The target was the SecC motif protein from Schaalia, possibly a single domain of it.

Target sequence: MAIFSSSNARSSATAPCPCLSGHTLAQCCLPYLEGAPAPTPEVLMRSRYTAFVFGDEDHLFRTWHPRTRPRPPLYDPSIRWRGLEVVRAGVAEDGARDNKEVHGEGGAATSTGAAAPIGVVEFRAHWSDASGRSGVMHEVSRFEKRGGRWVYVDGNVK

Starting nanobody binder, numbered sequentially along the chain: QVQLVESGGGSVQAGGSLRLSCAASGNTSSIIIMGWFRQGPGKEREGVASILTGGSYTYYTDSVKGRFTISQDNAKNTIYLQMNSLKPEDTAMYFCAGRDDYGPLRLSESDVDYWGRGTQVTVSS

Here is the predicted structure of the unmutated complex.
């Protein structure tokens, strides 16, 4: 690969994603910031982190469950987000009723309903401000699927 | 080093249009965000619009939304500012700005790593 040809390449396309996934911005968060549905809660959470980095309030609004979404402003422009560490991520599907015992004669109803999938992402997000203060937001976030799309619900800040 | 060169300034009657260009040269692969600031007579320099290089991701200050459009030609390392429905209040020196790091698209002056020399825009009533 010629080094000099890369001086004309799109800088953000080849730059590391600010969510620190190890992928470029173009291969990581950018498609979801531009409207693609996130396939997992972790992907959505990473895109929301990157939205906080850029101050993209529209992305935050559209990806926030209406029941829990605060009133704007949804981000604080005085905070600089310095990095993200995802501790764990997962989805719980169809788990709530698997052990229900069926009573033994014909006609007994069984519950076969599946719980809506619940996403959980635990992360640490590092921040600093203009006064030189810094800190870590450590949150366990919950996600639900609405209309085929993951959305952020709320979280427990530790 | 990176150099930013603006062009397209001039004088126009209120309601008119101008298109500014900013060509970047040098080690431009480091630039993550490019945008426009302006400084009117006796005023502090303020951010007008910005764009994430290589994407369609933009910011506009409220006073120009719907009238100004930022765009880019990545092959030429150039950004543009299409300014429509110009008002006398838009009279200012317009500066191209570049930033090497991620952060809010609403740039503050202290976030800018590279400045152009500016191009004058004058809107007469």
């Amino acid at each position: 690969m010629a080094i000099f040809s890369s001086s004309n390449a799109r800088s953000s396309a080849t730059a590391p994603c600010p969510c620190l996934s190890g992928h470029t911005l173009a291969q990581c968060c950018l498609p979801y910031l531009e409207g693609a549905p996130a396939p997992t809660p972790e992907v959505l959470m990473r895109s929301r982190y990157t939205a906080f980095v850029f101050g993209d309030e529209d992305h935050l609004f559209r990806t926030w469950h209406p029941r829990t979404r605060p009133r704007p402003p949804l981000y604080d422009p005085s905070i600089r987000w310095r990095g993200l560490e995802v501790v764990r991520a997962g989805v719980a599907e169809d788990g709530a009723r698997d052990n229900k015992e069926v009573h033994g004669e014909g006609g007994a109803a069984t519950s076969t309903g599946a719980a809506a999938p619940i996403g959980v992402v635990e992360f640490r997000a590092h921040w600093s401000d203009a006064s030189g203060r810094s800190g870590v937001m450590h949150e366990v976030s919950r996600f639900e699927k609405r209309g085929g799309r993951w959305v952020y619900v709320d979280g427990n800040v530790k | 080093q990176v150099q930013l060169v603006e062009s397209g300034g001039g004088s126009v009657q209120a309601g008119g249009s101008l298109r500014l260009s900013c060509a970047a040269s040098g080690n431009t692969s480091s630039i993550i965000i490019m945008g426009w600031f302006r400084q009117g007579p006796g005023k502090e320099r303020e951010g007008v619009a910005s764009i994430l290089t290589g994407g369609s991701y933009t910011y506009y200050t409220d006073s120009v939304k719907g009238r100004f459009t930022i765009s880019q030609d990545n092959a030429k390392n150039t950004i543009y500012l299409q300014m429509n429905s110009l008002k006398p209040e838009d009279t200012a020196m317009y500066f191209c700005a570049g930033r090497d790091d991620y952060g809010p698209l609403r740039l503050s002056e202290s976030d800018v790593d590279y400045w152009g020399r500016g191009t004058q825009v004058t809107v007469s009533s």

All structures and outcomes here were computational predictions, and none was backed by experiment.

## Variant 1: positions 32, 53 and 57

With Ile32 to Val, Thr53 to Ile and Tyr57 to Arg in the binder, the target was predicted to be held more tightly than by the starting design. In CDR2, Tyr57 had rested against the target's Leu33, Phe54 and Asp56, hydrogen bonding to the last. Arg57 kept the Leu33 contact, added a hydrogen bond to its backbone and formed salt bridges with the target's Asp56 and Asp58, though it also lay near the target's positively charged Arg62. Arginine's long aliphatic stem and charged tip suited a leucine beside an acidic patch.

The other substitutions gave up contacts. Ile32, in CDR1, had grazed the target's Ser11, Ser12 and Ala15, whereas Val32 touched nothing consistently. Thr53, in CDR2, had hydrogen bonded with the target's Ser12, while Ile53 only brushed Ser11 and Ser12. The binder's Leu52 also lost its packing against Ser12. This variant alone could not apportion credit, and all three substitutions were carried forward as the current lead.

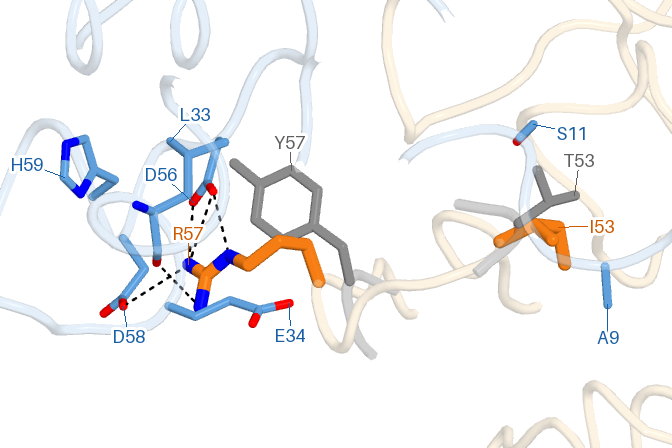
Tyr57 to Arg and Thr53 to Ile, with old side chains in gray, new ones in orange and target residues, including Ser11, Leu33, Asp56 and Asp58, in blue. These views use one predicted model apiece and draw its polar contacts as dashes; some don't hold up in repeat predictions, and the text doesn't count them.

## Variant 2: position 57

Introducing Arg57 to Tyr sharply lowered predicted binding relative to the current lead. The restored tyrosine again lay against the target's Leu33, Phe54 and Asp56 and hydrogen bonded to Asp56, but the salt bridges and the bond to the Leu33 backbone were gone. The binder shifted, and a new backbone hydrogen bond from its Ile53 to the target's Ser12 did not compensate. This reversal isolated position 57 and suggested that charge pairing was worth more there than aromatic packing. Arg57 was retained.

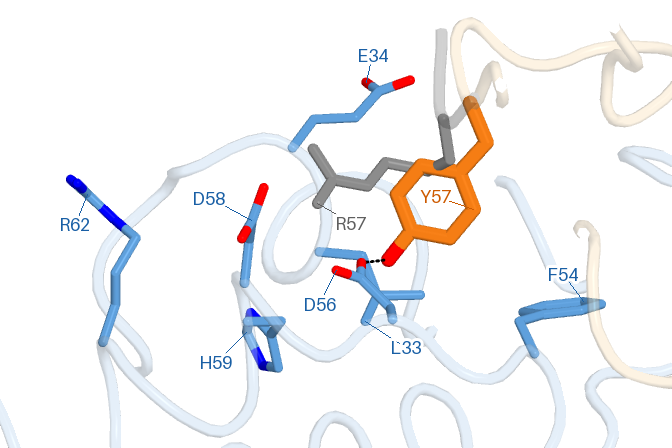
Arg57 to Tyr, shown with the target's Leu33, Phe54, Asp56, Asp58 and Arg62.

## Variant 3: position 55

The binder bearing Gly55 to Ser was predicted to stick to the target better than the current lead. Gly55, in CDR2, had only skimmed the target's Leu30 and Glu34, whereas serine packed against Leu30. A small side chain probably filled a gap beside that helical residue, and it may also have limited the loop's flexibility. Ser55 became part of the current lead.

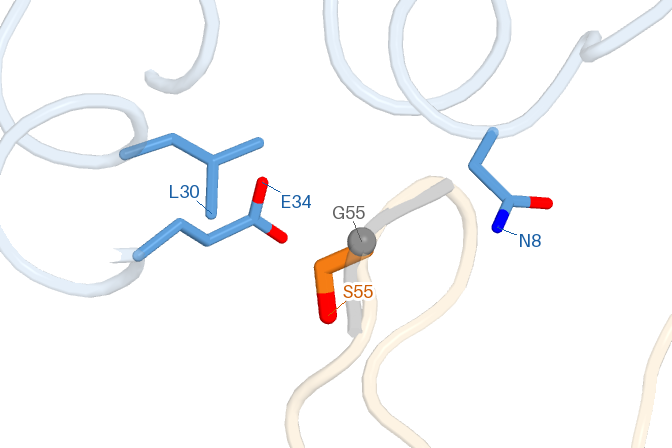
Gly55 to Ser, shown with the target's Asn8, Leu30 and Glu34.

## Variant 4: positions 53, 55 and 103

Predicted binding after Ile53 to Ser, Ser55 to Asn and Gly103 to Met was far worse than that of the current lead. Ile53 had lightly touched the target's Ser11 and Ser12, Ser55 had sat against its Leu30, and Gly103, in CDR3, had grazed its Val53 and Phe54. The variant could not be placed on the target with confidence, leaving no new contacts to interpret. Added bulk at 55 or 103 might have crowded the interface, but no single substitution could be blamed. None was kept.

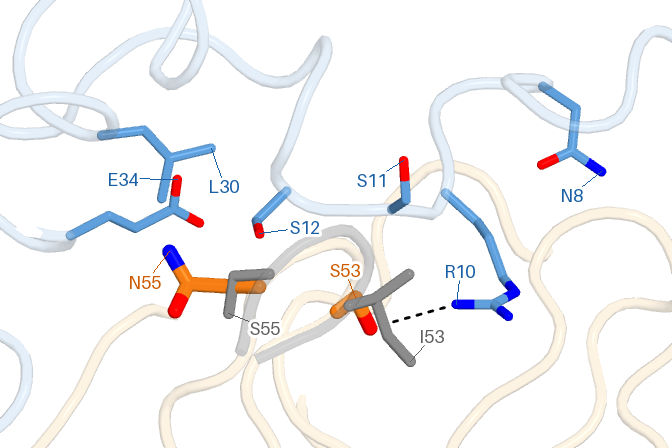
Ile53 to Ser and Ser55 to Asn, shown with the target's Ser11, Ser12, Leu30 and Glu34.

## Variant 5: position 55

With Ser55 to Arg, the target was expected to be held much more weakly than by the current lead. Serine had packed against the target's Leu30, while the arginine variant had no reliable modelled arrangement. Although the target's Glu34 offered an opposite charge nearby, arginine was plausibly too long for the space. Ser55 stayed.

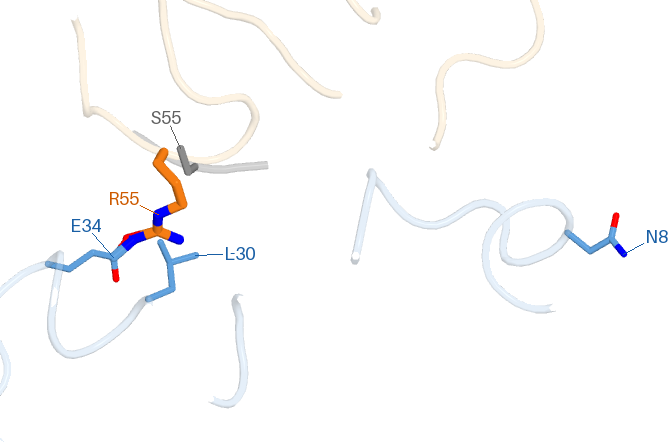
Ser55 to Arg, shown with the target's Asn8, Leu30 and Glu34.

## Variant 6: position 57

Introducing Arg57 to Tyr, now alongside Ser55, greatly reduced predicted binding compared with the current lead. Tyrosine again contacted the target's Leu33, Phe54 and Asp56, at the cost of the salt bridges to Asp56 and Asp58 and the bond to the Leu33 backbone. The neighboring binder residue, Ser56, also lost a backbone hydrogen bond to the target's Glu34. The preference for arginine thus held in both backgrounds, and Arg57 remained.

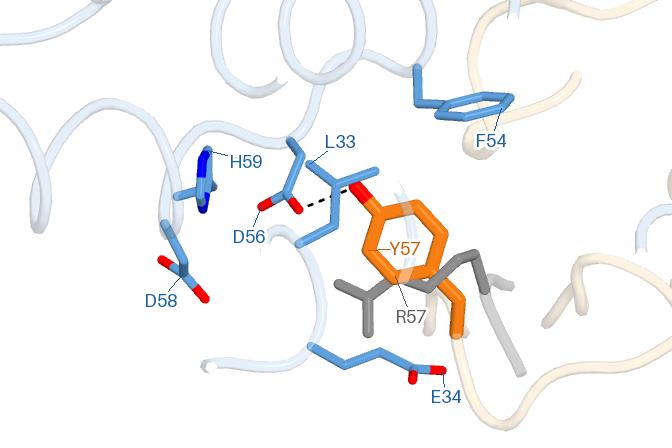
Arg57 to Tyr, shown with the target's Leu33, Glu34, Phe54, Asp56 and Asp58.

## Variant 7: position 52

The binder bearing Leu52 to Tyr was predicted to stick far less well than the current lead. Leu52, in CDR2, had packed against the target's Phe54, a hydrophobic residue also contacted by the binder's CDR3. With tyrosine, no dependable binding geometry emerged. A rigid ring with a polar hydroxyl may have fitted poorly where a branched aliphatic side chain had sat. Leu52 was kept.

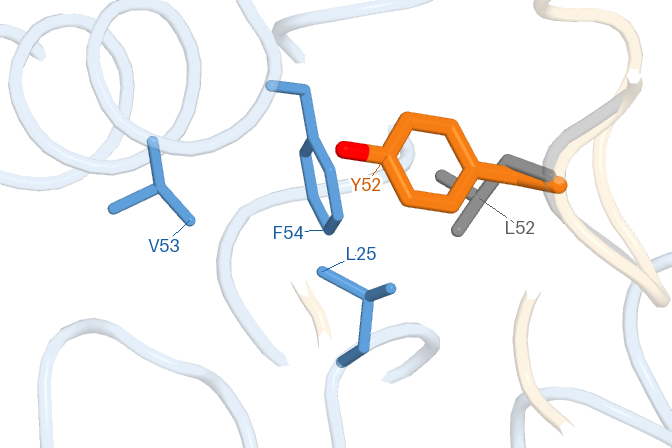
Leu52 to Tyr, laid onto the earlier design's pose, with the target's Leu25, Val53 and Phe54.

## Variant 8: position 52

Computed binding after Leu52 to Arg fell far below that of the current lead. The variant's position on the target was uncertain, so nothing could be seen to replace leucine's contact with the target's Phe54. A long, charged side chain was probably ill suited to the nonpolar surface formed by the target's Leu25 and Phe54. The substitution was dropped.

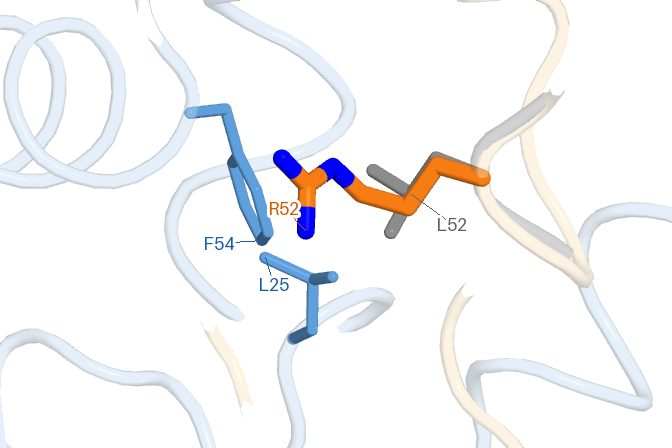
Leu52 to Arg, laid onto the earlier design's pose, with the target's Leu25 and Phe54.

## Variant 9: position 54

With Gly54 to Ser in the binder, the target was predicted to be held far more loosely than by the current lead. This CDR2 glycine had made a backbone hydrogen bond to the target's Ser12, whereas serine merely brushed the target's Ile3, Ser12 and Leu25. The binder moved, bringing its Ala24, Met34 and Ile53 against the target's Phe4 while its Arg57 stopped packing on the target's Leu33. Glycine may have allowed a close approach or a backbone shape that even a small side chain disturbed. Gly54 was retained.

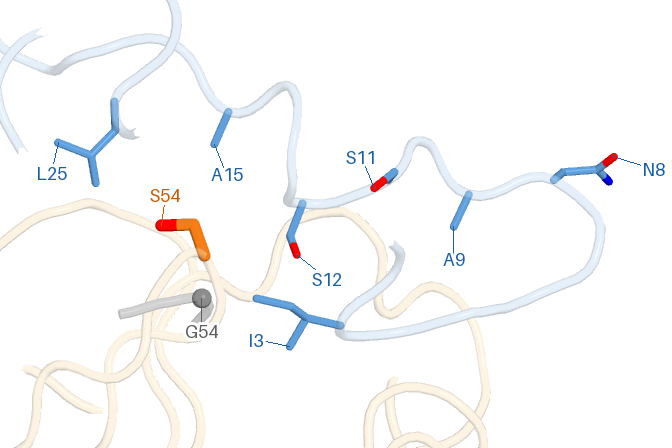
Gly54 to Ser, shown with target residues including Ile3, Ser11, Ser12 and Leu25.

## Variant 10: positions 52, 54 and 105

Introducing Leu52 to Val, Gly54 to Thr and Leu105 to Arg lowered predicted binding far below that of the current lead. Both leucines had packed against the target's Phe54, and Leu105, in CDR3, had also formed a backbone-to-backbone hydrogen bond with it. The binder's Gly54 had bonded to the target's Ser12. No trustworthy complex was obtained for the variant. Shortening one leucine, replacing the other with a charge and adding a branched side chain at the glycine were all plausible liabilities, but their effects could not be separated. None was adopted.

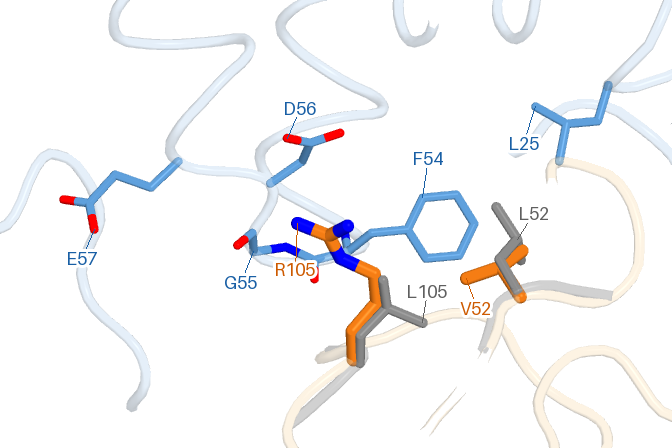
Leu105 to Arg and Leu52 to Val, laid onto the earlier design's pose, with the target's Leu25, Phe54, Asp56 and Glu57.

## Variant 11: position 54

The binder bearing Gly54 to Tyr was expected to stick much less well than the current lead. Tyrosine packed against the target's Ala13, but the backbone hydrogen bond to the target's Ser12 disappeared. Since a small side chain and a large one had both lost that bond and fared poorly, the position appeared to favor having no side chain. Gly54 stayed.

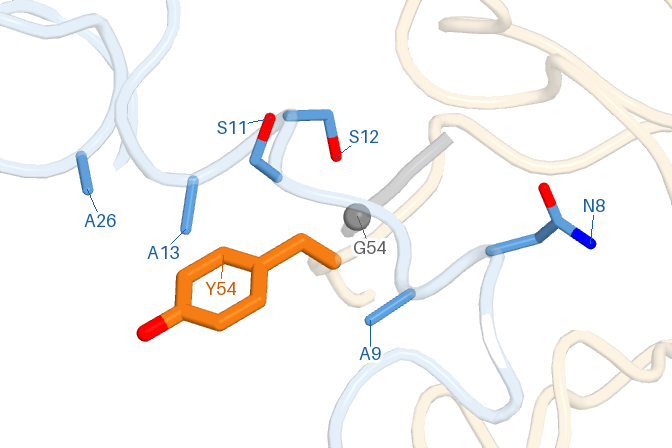
Gly54 to Tyr, shown with target residues including Ser11, Ser12, Ala13 and Ala26.

## Variant 12: position 52

Modelled binding after Leu52 to Phe was far worse than that of the current lead. Leucine had rested on the target's Phe54, and its replacement left the binder without a convincing placement. Phenylalanine has neither a hydroxyl nor a charge, so polarity alone could not explain the results at this position. Leucine's size and shape seemed to matter too, and it was kept.

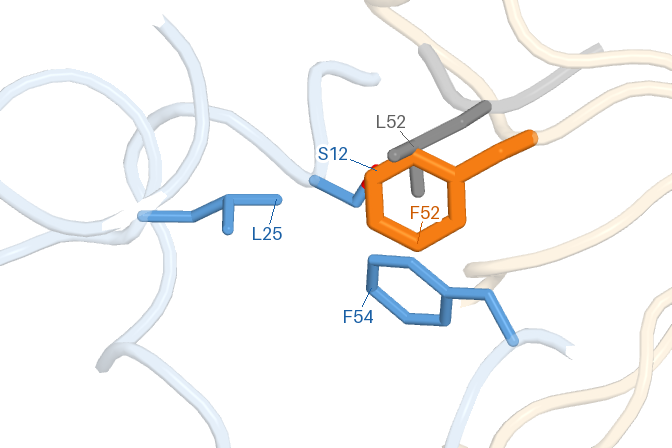
Leu52 to Phe, shown with the target's Ser12, Leu25 and Phe54.

## Variant 13: position 101

With Asp101 to Glu, the target was predicted to be held more tightly than by the current lead. This CDR3 substitution preserved the negative charge and lengthened the side chain by a methylene group. Neither residue made lasting contact with the target, so direct contacts did not explain the gain. The binder did shift, which left an indirect effect on loop shape as a possibility. Glu101 was carried into the current lead.

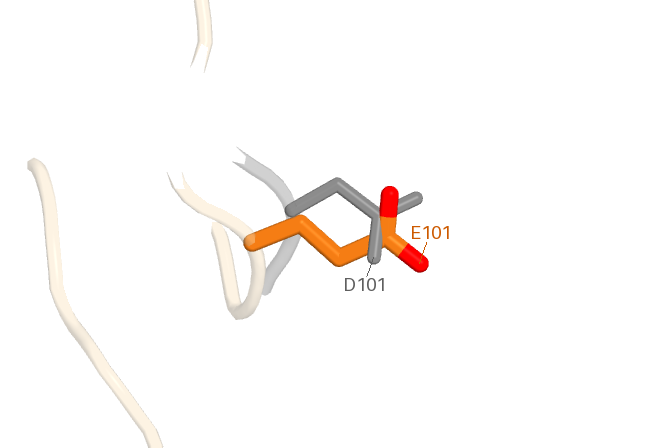
Asp101 to Glu, with no target residue close enough to be drawn.

## Variant 14: position 55

Introducing Ser55 to Phe cut predicted binding steeply relative to the current lead. Phenylalanine kept the contact with the target's Leu30 and also reached its Ser12 and Leu25. However, the binder was displaced: its Ser56 lost its hydrogen bonding to the target's Glu34, and its Arg57 no longer packed on the target's Leu33. The binder's Asn77 instead met the target's Phe4. The ring apparently gained contacts at its neighbors' expense, consistent with this site having room for only a small residue. Ser55 remained.

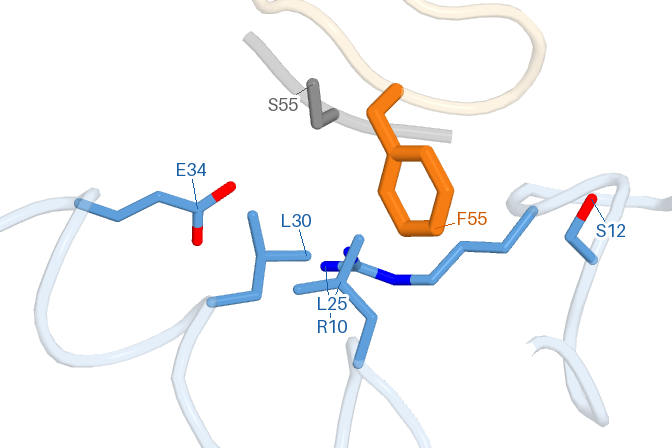
Ser55 to Phe, shown with the target's Arg10, Ser12, Leu25, Leu30 and Glu34.

## Variant 15: position 111

The binder bearing Asp111 to His was predicted to stick less well than the current lead. Asp111, in CDR3, had formed a salt bridge with Arg80 on a strand of the target, whereas histidine made only glancing contact with it. Removing the negative charge probably accounted for the decline, particularly as the binder's Arg99 also lay near Arg80. Asp111 was retained.

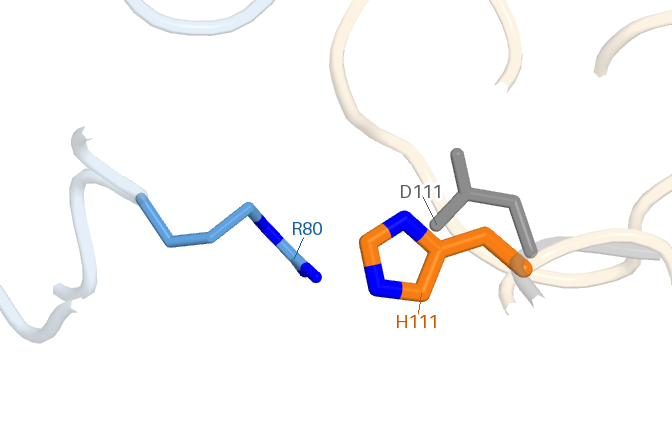
Asp111 to His, shown with the target's Arg80.

## The resulting design

Variant 13 was the best overall, carrying Ile32 to Val, Thr53 to Ile, Gly55 to Ser, Tyr57 to Arg and Asp101 to Glu. Its interface was modelled with confidence, and its predicted binding was far better than that of the starting design.

Final binder sequence: QVQLVESGGGSVQAGGSLRLSCAASGNTSSIVIMGWFRQGPGKEREGVASILIGSSRTYYTDSVKGRFTISQDNAKNTIYLQMNSLKPEDTAMYFCAGRDEYGPLRLSESDVDYWGRGTQVTVSS

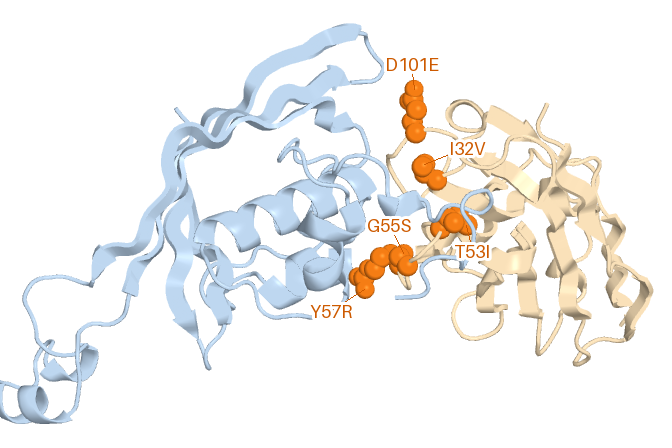
The whole final complex, with the target in pale blue, the binder in pale orange and the side chains that differ from the start as orange spheres.

## What the predictions favored

The interface centered on a hydrophobic patch around the target's Leu25 and Phe54. The binder's Leu52 and Tyr102 covered both residues, with Tyr102 also reaching the target's Ala15 and Pro18, while Leu105 packed on Phe54 and bonded to its backbone. Leucine was favored at 52 over aromatic or charged replacements. Tyr102 was never varied and Leu105 changed only in combination, so their importance was inferred from contacts.

Beside this patch, the predictions favored complementary charges: arginine at binder position 57 for the target's Asp56 and Asp58, and aspartate at 111 for its Arg80. Between Leu52 and Arg57, they favored small residues, with glycine at 54 and serine at 55 against the target's Leu30. The binder's Ser56 hydrogen bonded to the target's Glu34, and the Ile53 backbone to its Ser12. Glutamate was preferred to aspartate at 101 for unclear reasons, and neither Val32 nor Ile53 was shown to help on its own.

The changes to avoid, by these predictions, were a side chain at binder position 54, bulk at 55, a ring or charge at 52, and loss of the charge pairing at 57 or 111.